Tuning an antibody Fv against an ArsR-type helix-turn-helix protein

The target is an HTH ArsR-type domain-containing protein from Lactobacillaceae, possibly a single domain of it: MSNSEMEPKQKAALDEFINDLDILNALADKHRQQIIILLGARLKQGMTVGDLTAQLDISQPAVSHHLKILRGVHIVDSLKNGLENNYFLTLDDTLERLERIVKLIRESNA

The starting antibody Fv is: VH: EVQLQQSGPELVKPGASVKISCKASGYTFTNFSINWMKQSPEKSLEWIGEISNDGTFSTDNQKFKAKATLTVDKSSSTAYMQLKSLTSEDSAVYYCARPNLDYWGQGTSVTVSS VL: DIVLTQSPASLAVSLGQRATISCRASESLLVDGKNQLQWYQQKPGQPPKVLIYAASKLASGVPARFSGSGSGTDFSLNIHPVEEDDIAMYFCQQQKDFPLTFGGGTKLEIK

Modelled complex:
């Protein structure tokens, strides 16, 4: 289907998918999925990089790398507590963006 | 007791490839990744990369991207590093190590000579 | 890349005296209030052996005459009293970011 023939709803869905590809890429990694699961179990307390590293099979710099990716798409954030950063899930914006993609795709399929 | 046992010395010609092994023994291999380091004859140390025990995470120093390929065989608890297109600049001792580099293999000497 | 600059490159110390080795990082090595810096000893024909982790914590089995200090960007390894068994190369190494990097090394000799 050429761009000149694309329906307005189909174009809107494609644009939203492309704009949110960073979220999909962030979720498509085993270790980032494990981090999300671990943080989900600690919603009130959060976890430091050291806490997460103790539960994973990769180095602390590798965990920090994954947290940077997740933070960049607003799946996690951190709060400074003294000298430590505690990471926690921040899903509201991400869930809204994912719901929008699904909604737009379904509307274009009518 | 945890032990990282590396393959023996390699004497090779320029342009060849070598594959160095690092076998973990003890019960903890499945709990950590393996890092690789190069130590030049002048004693400088360089990190080559890290690979997880199932290969699902792998990252490398950009300097070594075209030179080294990291793989792992989970069933044998063995990590591998392949060095290709060898030159005299690749003559060094290569080490594997656990995360945080707190335990190192004994080293594998690679000598590239014509 | 985080650059680690060790000094001096070579150090000769009398038995029983103090050896001090410096490591300076091009950026802070703090992660969650902990310094991501380790010190290693390497004797000829052997792999490096960790002496100090987190800048100041003595590794298991390492004699108390080794100590580490510093924070952020400036770190030191101290050996006091220096013994003949301490003749070796010493390296600092950062664990904060990829690529992991090492200092250039310091050769310790006995006068």
């Amino acid at each position: 289907m050429s761009n000149s023939e694309m329906e307005p709803k189909q174009k809107a869905a494609l644009d939203e998918f492309i704009n949110d590809l960073d979220i999909l890429n962030a979720l498509a990694d085993k270790h980032r999925q494990q981090i999300i699961i671990l943080l989900g179990a600690r919603l009130k307390q959060g976890m430091t990089v050291g806490d997460l590293t103790a539960q994973l099979d990769i180095s602390q710099p590798a965990v920090s790398h994954h947290l940077k990716i997740l933070r960049g798409v607003h799946i996690v954030d951190s709060l400074k507590n003294g000298l430590e950063n505690n990471y926690f899930l921040t899903l509201d914006d991400t869930l809204e963006r994912l719901e929008r993609i699904v909604k737009l795709i379904r509307e274009s399929n009518a | 007791e945890v032990q990282l046992q590396q393959s023996g010395p390699e004497l090779v010609k320029p342009g060849a490839s070598v594959k160095i092994s690092c076998k973990a023994s003890g019960y903890t291999f499945t709990n950590f990744s393996i890092n690789w380091m190069k130590q030049s004859p002048e004693k400088s140390l360089e990190w080559i990369g890290e690979i997880s025990n199932d290969g699902t995470f792998s990252t490398d120093n950009q300097k070594f991207k075209a030179k080294a390929t990291l793989t792992v065989d989970k069933s044998s608890s063995t990590a591998y590093m392949q060095l290709k297109s060898l030159t005299s600049e690749d003559s060094a001792v290569y080490y594997c190590a656990r995360p945080n580099l707190d335990y190192w293999g004994q080293g594998t000497s690679v000598t590239v000579s014509s | 890349d985080i650059v680690l600059t060790q000094s001096p490159a070579s150090l000769a110390v009398s038995l029983g005296q103090r050896a001090t080795i410096s490591c300076r990082a091009s950026e802070s090595l703090l992660v969650d209030g902990k310094n991501q810096l380790q010190w290693y000893q390497q004797k000829p024909g052997q792999p490096p052996k960790v002496l100090i982790y987190a800048a100041s914590k003595l590794a298991s089995g390492v004699p108390a005459r080794f100590s580490g200090s510093g924070s952020g960007t400036d770190f030191s390894l101290n050996i006091h009293p220096v013994e003949e068994d301490d003749i070796a190369m010493y390296f600092c190494q950062q664990q904060k970011d990829f690529p992991l990097t090492f200092g250039g090394g310091t050769k310790l000799e006995i006068k």

Residues are numbered sequentially along each chain, not by an antibody scheme. None of these antibodies has been made or assayed, so all structures and binding effects are computed.

The site centers on the target's Leu56–Ser59 loop and the following helix, which carries Gln60, Pro61, Ala62 and His66. Target Lys30 and His31 lie on one side, and Val49, Gly50 and Leu83–Asn85 on the other. At the start, the heavy chain hydrogen-bonds to the central loop, and its Asp54 forms a salt bridge with target Lys30. The light chain meets the beginning of the helix and the patch around target Val49.

Light-chain F98D, in CDR-L3, is predicted to impair binding severely. The original phenylalanine rests against target Pro61 and Ala62, whereas the aspartate variant cannot be placed on the target with confidence. A charged group is costly to strip of water and probably gains little on this nonpolar patch. The starting design stays.

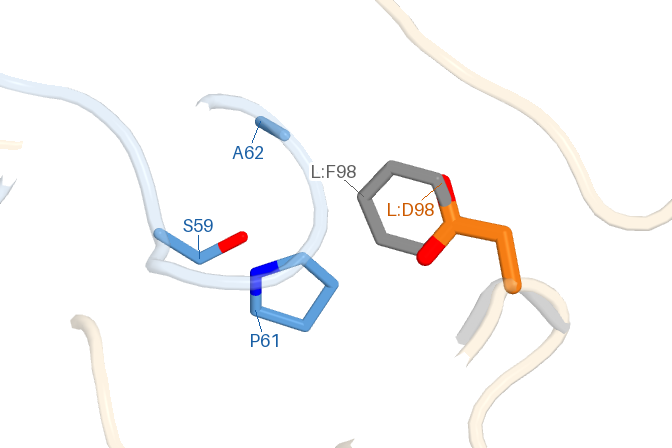
Light-chain F98D laid onto the earlier pose near target Pro61 and Ala62, with the old side chain gray, the new one orange and target residues blue. Throughout, dashed lines are the polar contacts of just the one model drawn; the discussion ignores those that don't recur across predictions.

Light-chain V31T/Q95F/F98T greatly underperforms in silico and is dropped. Again no reliable binding mode emerges. Light-chain Val31 and Gln95 only graze the target, so losing the Phe98 ring is the natural suspect, although the mutations cannot be separated.

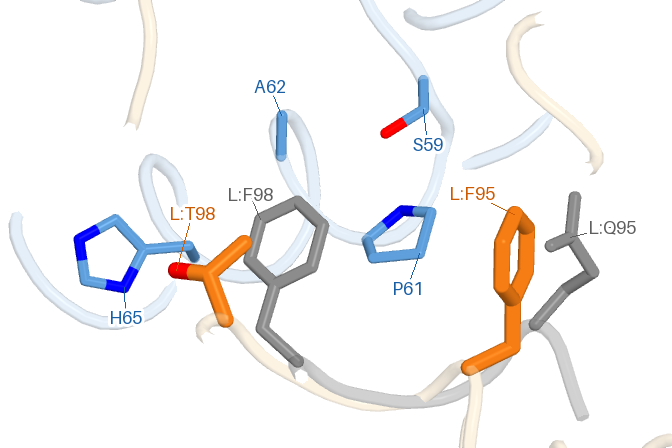
Light-chain Q95F and F98T near target Pro61, Ala62 and His65.

Heavy-chain N31K/F32K, in CDR-H1, is predicted to boost binding and becomes the best design so far. Both original residues merely brush the target's central loop. Heavy-chain Lys31 remains peripheral, but Lys32 lies against target Asp57 and hydrogen-bonds to the Leu56 backbone. Positive charge near an aspartate may help, and either lysine could contribute.

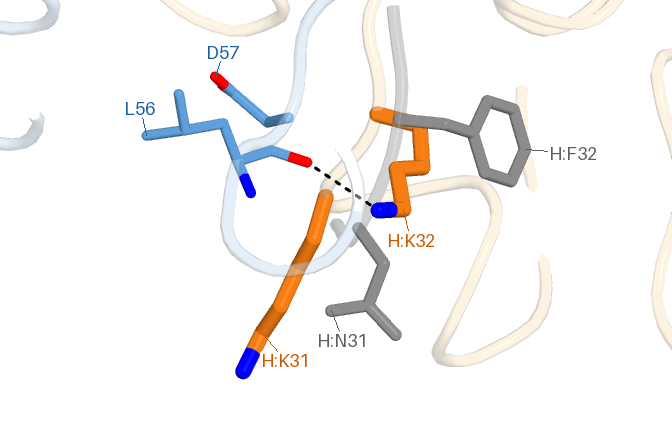
Heavy-chain N31K and F32K beside target Leu56 and Asp57.

Heavy-chain F57I with light-chain K96Q is computed to be unfavorable. Heavy-chain Phe57, in CDR-H2, covers target Ile58, Ala62 and His66, and the smaller isoleucine keeps no steady contact. Light-chain position 96 loses a faint touch on target Pro61. Contacts shift elsewhere too, with light-chain Asp32 giving up its backbone partners and bonding to target Tyr87. The lost aromatic cover is a plausible cause, and neither mutation is kept.

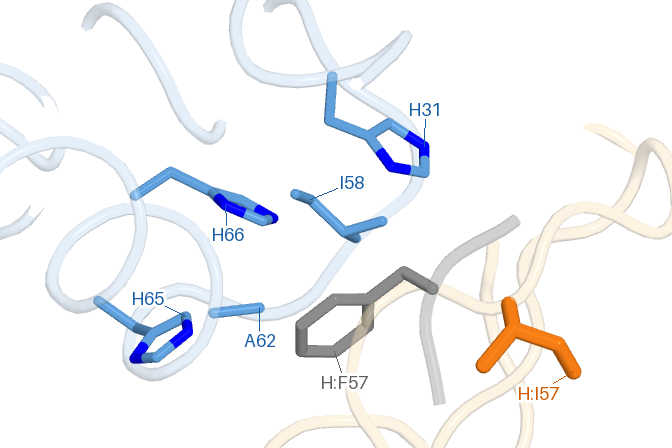
Heavy-chain F57I near target Ile58, Ala62 and His66.

Heavy-chain P99K, in CDR-H3, is predicted to stabilize the complex and is carried forward. Proline simply leans on target Ser59. Lysine stretches along target Asp57 and Ile58 and hydrogen-bonds to the backbone of Thr53 and Leu56. Carbonyls near the end of a helix are good partners for an ammonium group, which probably explains the gain. Heavy-chain Lys32 loses its own bond to target Leu56, while heavy-chain Asn53 gains a backbone hydrogen bond with target Asp57, and light-chain Val31 settles against target Gln60.

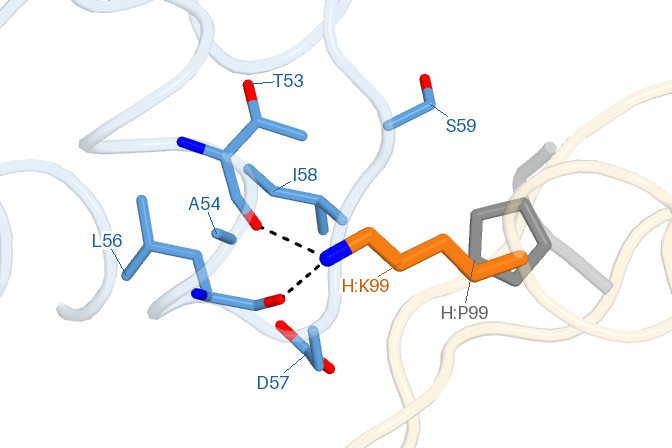
Heavy-chain P99K among target Thr53, Leu56, Asp57, Ile58 and Ser59.

With light-chain F98Y, binding is predicted to diminish, so phenylalanine stays. Tyrosine still sits on target Pro61 and Ala62, but heavy-chain Glu50 no longer fits closely against target Ser59, and heavy-chain Asp54 comes near the like-charged target Asp57. The added hydroxyl may nudge the interface out of its preferred arrangement.

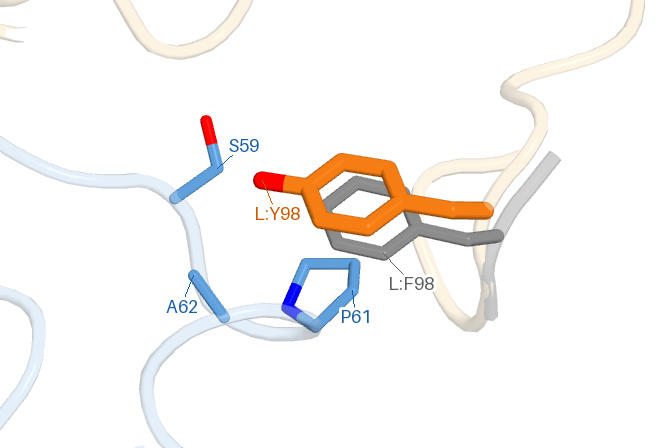
Light-chain F98Y beside target Ser59, Pro61 and Ala62.

Heavy-chain N53Q/T56S with light-chain D32G underperforms the best design so far and is set aside. Heavy-chain Gln53 loses the backbone hydrogen bond with target Asp57, while Ser56 is as marginal as the threonine it replaces. In CDR-L1, light-chain Asp32 bonds to the backbone of target Val49 and Asn85 and rests on Glu84, all of which glycine forfeits. Losses in either chain could be responsible.

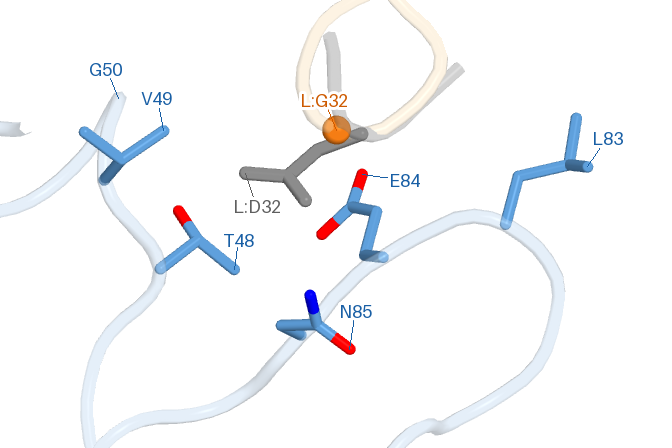
Light-chain D32G near target Val49, Glu84 and Asn85.

Light-chain D32E/L100F leaves predicted binding essentially unchanged and is not adopted. The longer glutamate bonds to the backbone of target Val49 and Gly50 and lies against Thr48, Val49 and Glu84. Light-chain Phe100 makes fuller contact with target Pro61 than leucine does, but light-chain Gln95 loses a backbone hydrogen bond with target Gln60. Gains and losses may cancel.

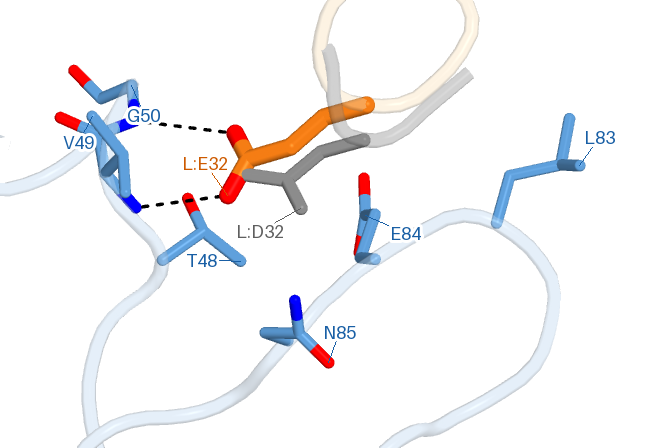
Light-chain D32E near target Thr48, Val49, Gly50 and Glu84.

Heavy-chain N53T with light-chain D32S is computed to be about neutral, so the best design so far stands. Heavy-chain Thr53 keeps the backbone hydrogen bond with target Asp57 and adds another to that residue. Light-chain Ser32 still touches target Glu84 but lacks the aspartate's backbone partners. Either the threonine compensates or those bonds are worth little.

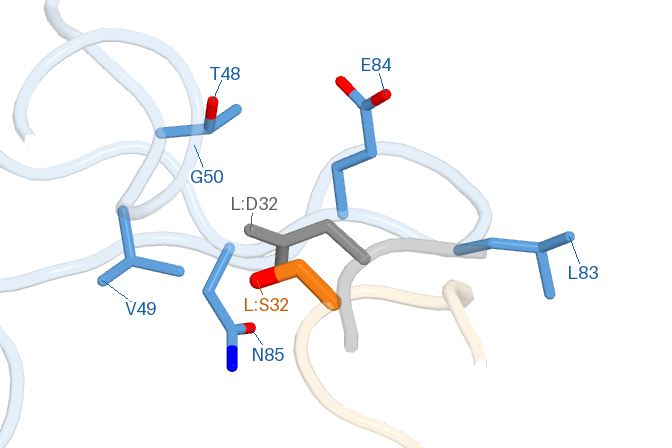
Light-chain D32S near target Val49, Glu84 and Asn85.

Heavy-chain K32L/E50N is predicted to destabilize the complex sharply and is rejected. The variant has no dependable placement on the target. Heavy-chain Lys32 now scarcely meets target Asp57, whereas Glu50, in CDR-H2, hydrogen-bonds to both the backbone and the side chain of target Ser59. A shorter, neutral asparagine probably cannot reproduce that grip, though removing the lysine's charge may also matter.

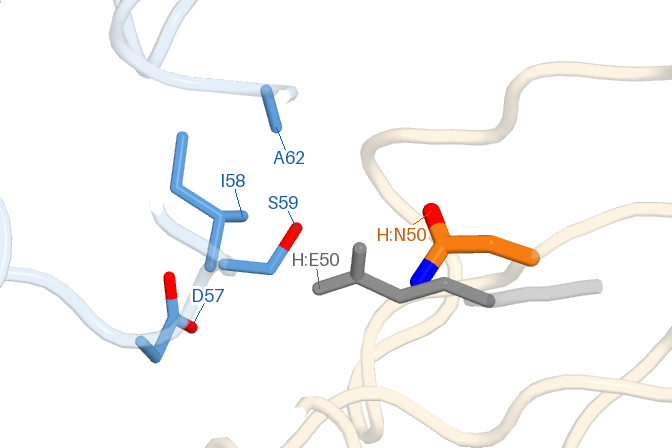
Heavy-chain E50N near target Ile58, Ser59 and Ala62.

Light-chain V31P/F98V is computed to be strongly unfavorable and goes no further. Proline leaves target Gln60, and valine reaches target Pro61 but not Ala62. Light-chain Gln95 also loses its bond with target Gln60, and extra heavy-chain packing on target Ile58 and His31 does not rescue the variant. Hydrophobicity alone may be insufficient at light-chain position 98, although proline could also distort CDR-L1.

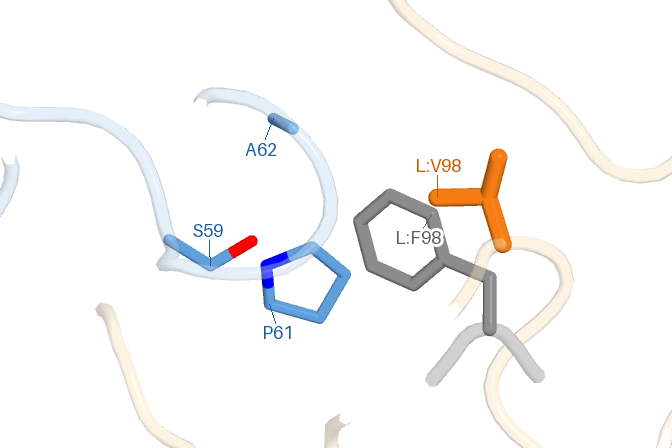
Light-chain F98V beside target Pro61 and Ala62.

Light-chain V31F performs about the same in silico, and valine is retained. The ring keeps the contact with target Gln60 and extends to Val49. There is evidently room for it, but the added contact brings no clear benefit by itself.

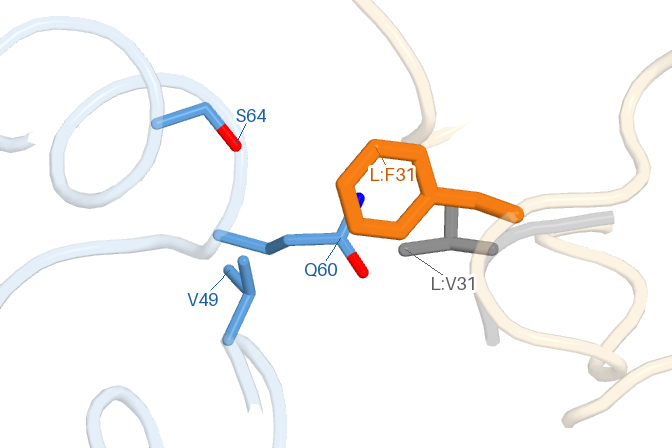
Light-chain V31F near target Val49, Gln60 and Ser64.

Heavy-chain K99H is predicted to impair binding, so lysine stays. Histidine lies against target Ile58 and Ser59 without bonding to the backbone of Thr53 or Leu56. Other contacts rearrange, and even a new salt bridge between light-chain Asp97 and target Lys68 does not make up the difference. Like the comparison with proline, this suggests that lysine's reach and charged tip are what count.

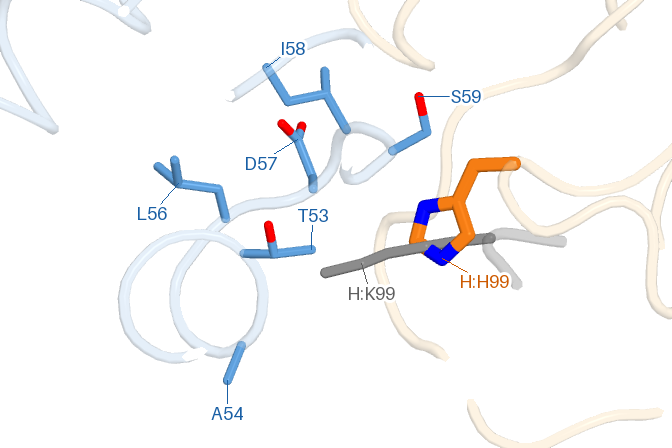
Heavy-chain K99H among target Thr53, Leu56, Ile58 and Ser59.

Light-chain Q95D, in CDR-L3, has no appreciable effect on predicted binding and is not kept. The backbone hydrogen bond with target Gln60 disappears, leaving only a faint touch on Pro61. That bond therefore seems dispensable.

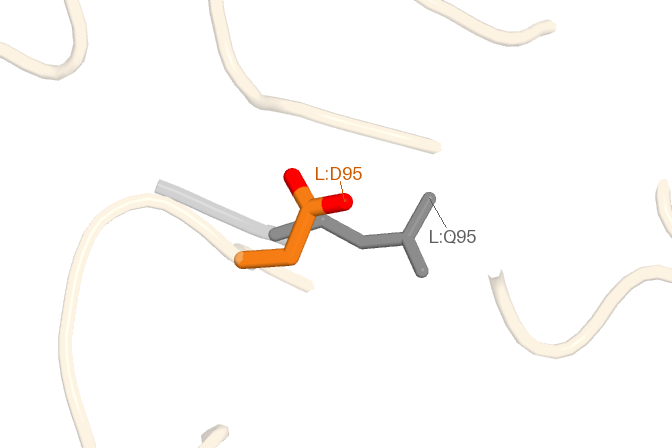
Light-chain Q95D, with no target residue close enough to be drawn.

Heavy-chain N53S with light-chain V31F/D32E outperforms the best design so far in silico and replaces it. Heavy-chain Ser53, like threonine earlier, adds a hydrogen bond to target Asp57 while preserving the backbone one. Light-chain Phe31 spans target Val49 and Gln60, and Glu32 bonds to the backbone of target Val49 and Gly50, despite lying near the like-charged Glu84. Heavy-chain Phe57 slips off target Ile58. Since V31F alone and D32E paired with L100F are both neutral, the gain may come from the serine or from the combination.

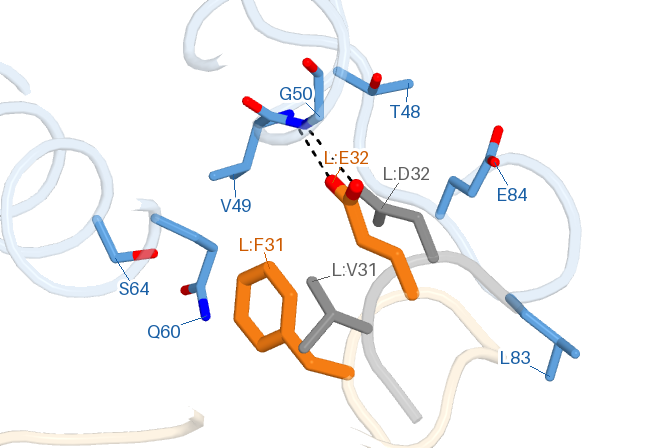
Light-chain V31F and D32E near target Val49, Gly50, Gln60 and Glu84.

Light-chain F31Y/E32Q/G33T is predicted to diminish binding and is discarded. Tyrosine keeps the ring's contacts and adds a hydrogen bond to target Ser64, while threonine meets target Leu83 and bonds to Glu84. Glutamine, however, loses the bonds to the backbone of target Val49 and Gly50. That loss may outweigh the additions, or replacing glycine may strain the loop.

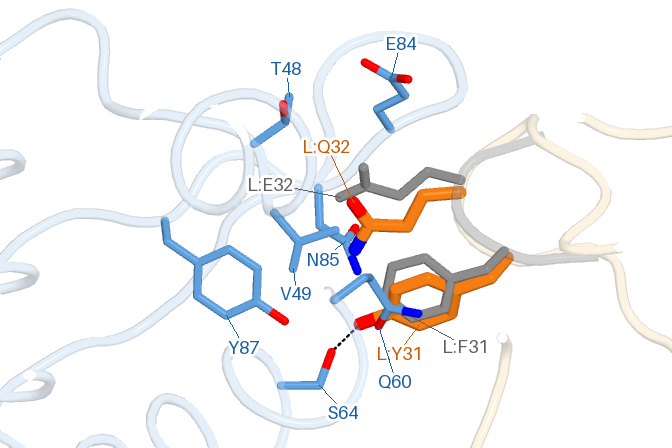
Light-chain F31Y and E32Q near target Val49, Gln60, Ser64 and Glu84.

For heavy-chain S33L, in CDR-H1, the prediction is a large destabilization of the complex, and serine stays. Serine hydrogen-bonds to the backbone of target Asp57 through both its main chain and its hydroxyl. Leucine keeps a main-chain bond and packs more widely, across target Asp57, Ile58 and Ser59. Although its neighbors pick up some contacts, heavy-chain Glu50 loses its bond to the target Ser59 backbone, and heavy-chain Lys99 lifts off target Asp57. The extra bulk probably crowds a tight polar network.

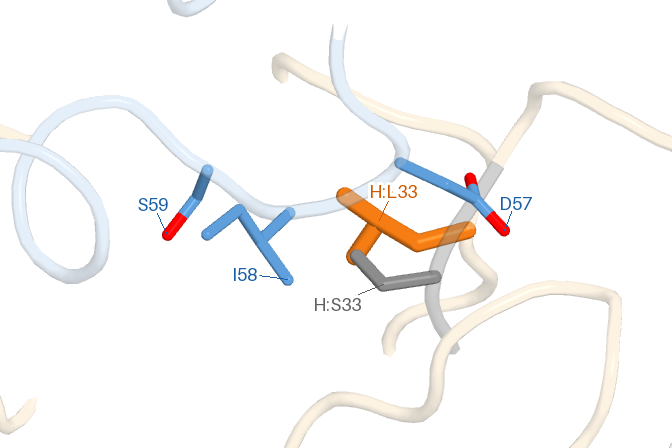
Heavy-chain S33L against target Asp57, Ile58 and Ser59.

Heavy-chain S52M with light-chain E32I is predicted to impair binding drastically and is not kept. No trustworthy complex is obtained, so the causes are uncertain. Heavy-chain Ser52 sits just off target His31, Asp57 and Ile58, where methionine may not fit, and isoleucine's side chain cannot make the glutamate's hydrogen bonds.

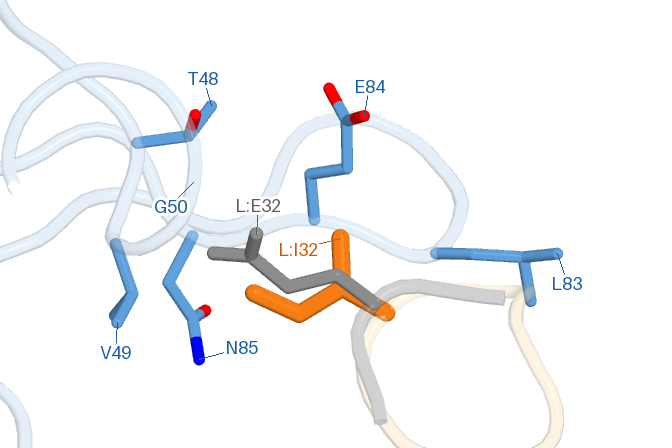
Light-chain E32I laid onto the earlier pose near target Val49, Gly50 and Glu84.

The best design overall carries heavy-chain N31K/F32K/N53S/P99K and light-chain V31F/D32E. It far outperforms the starting design in silico, although confidence in its modelled interface is only moderate. Its sequence is: VH: EVQLQQSGPELVKPGASVKISCKASGYTFTKKSINWMKQSPEKSLEWIGEISSDGTFSTDNQKFKAKATLTVDKSSSTAYMQLKSLTSEDSAVYYCARKNLDYWGQGTSVTVSS VL: DIVLTQSPASLAVSLGQRATISCRASESLLFEGKNQLQWYQQKPGQPPKVLIYAASKLASGVPARFSGSGSGTDFSLNIHPVEEDDIAMYFCQQQKDFPLTFGGGTKLEIK

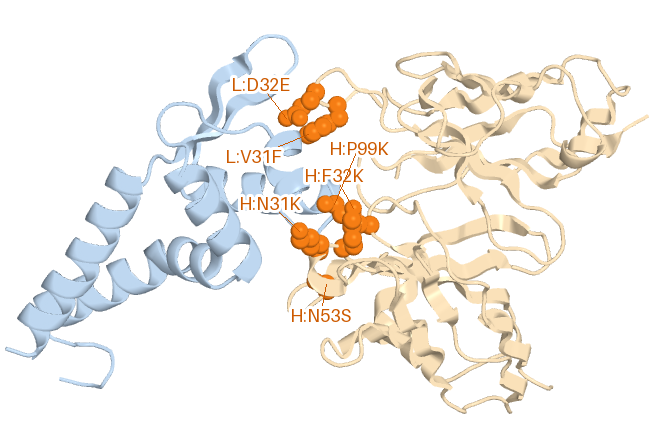
The final complex, with the target pale blue, the antibody pale orange and side chains that differ from the start as orange spheres.

Against this target, the predictions favor a precise polar grip on the Leu56–Ser59 loop. In the heavy chain, that means a small serine at 33 and a lysine at 99 that reaches the backbone of target Thr53 and Leu56. With less certainty, since they were changed only alongside other residues, they also favor heavy-chain Glu50 facing target Ser59, and lysines at 31 and 32 and a small hydroxyl at 53 near target Asp57. The salt bridge from heavy-chain Asp54 to target Lys30 persists but was never probed.

On the adjoining helix, the predictions favor phenylalanine at light-chain 98, over target Pro61 and Ala62, and probably at heavy-chain 57, over target Ala62 and His66. Near target Val49, light-chain Phe31 and Glu32 work as part of a combination, while light-chain 95 tolerates aspartate. The changes to avoid are bulk at heavy-chain 33, a shorter ring in place of heavy-chain Lys99, and any of the tested replacements for light-chain Phe98, even tyrosine. Added contacts are no guarantee of better predicted binding, especially when they displace existing hydrogen bonds to the target's backbone.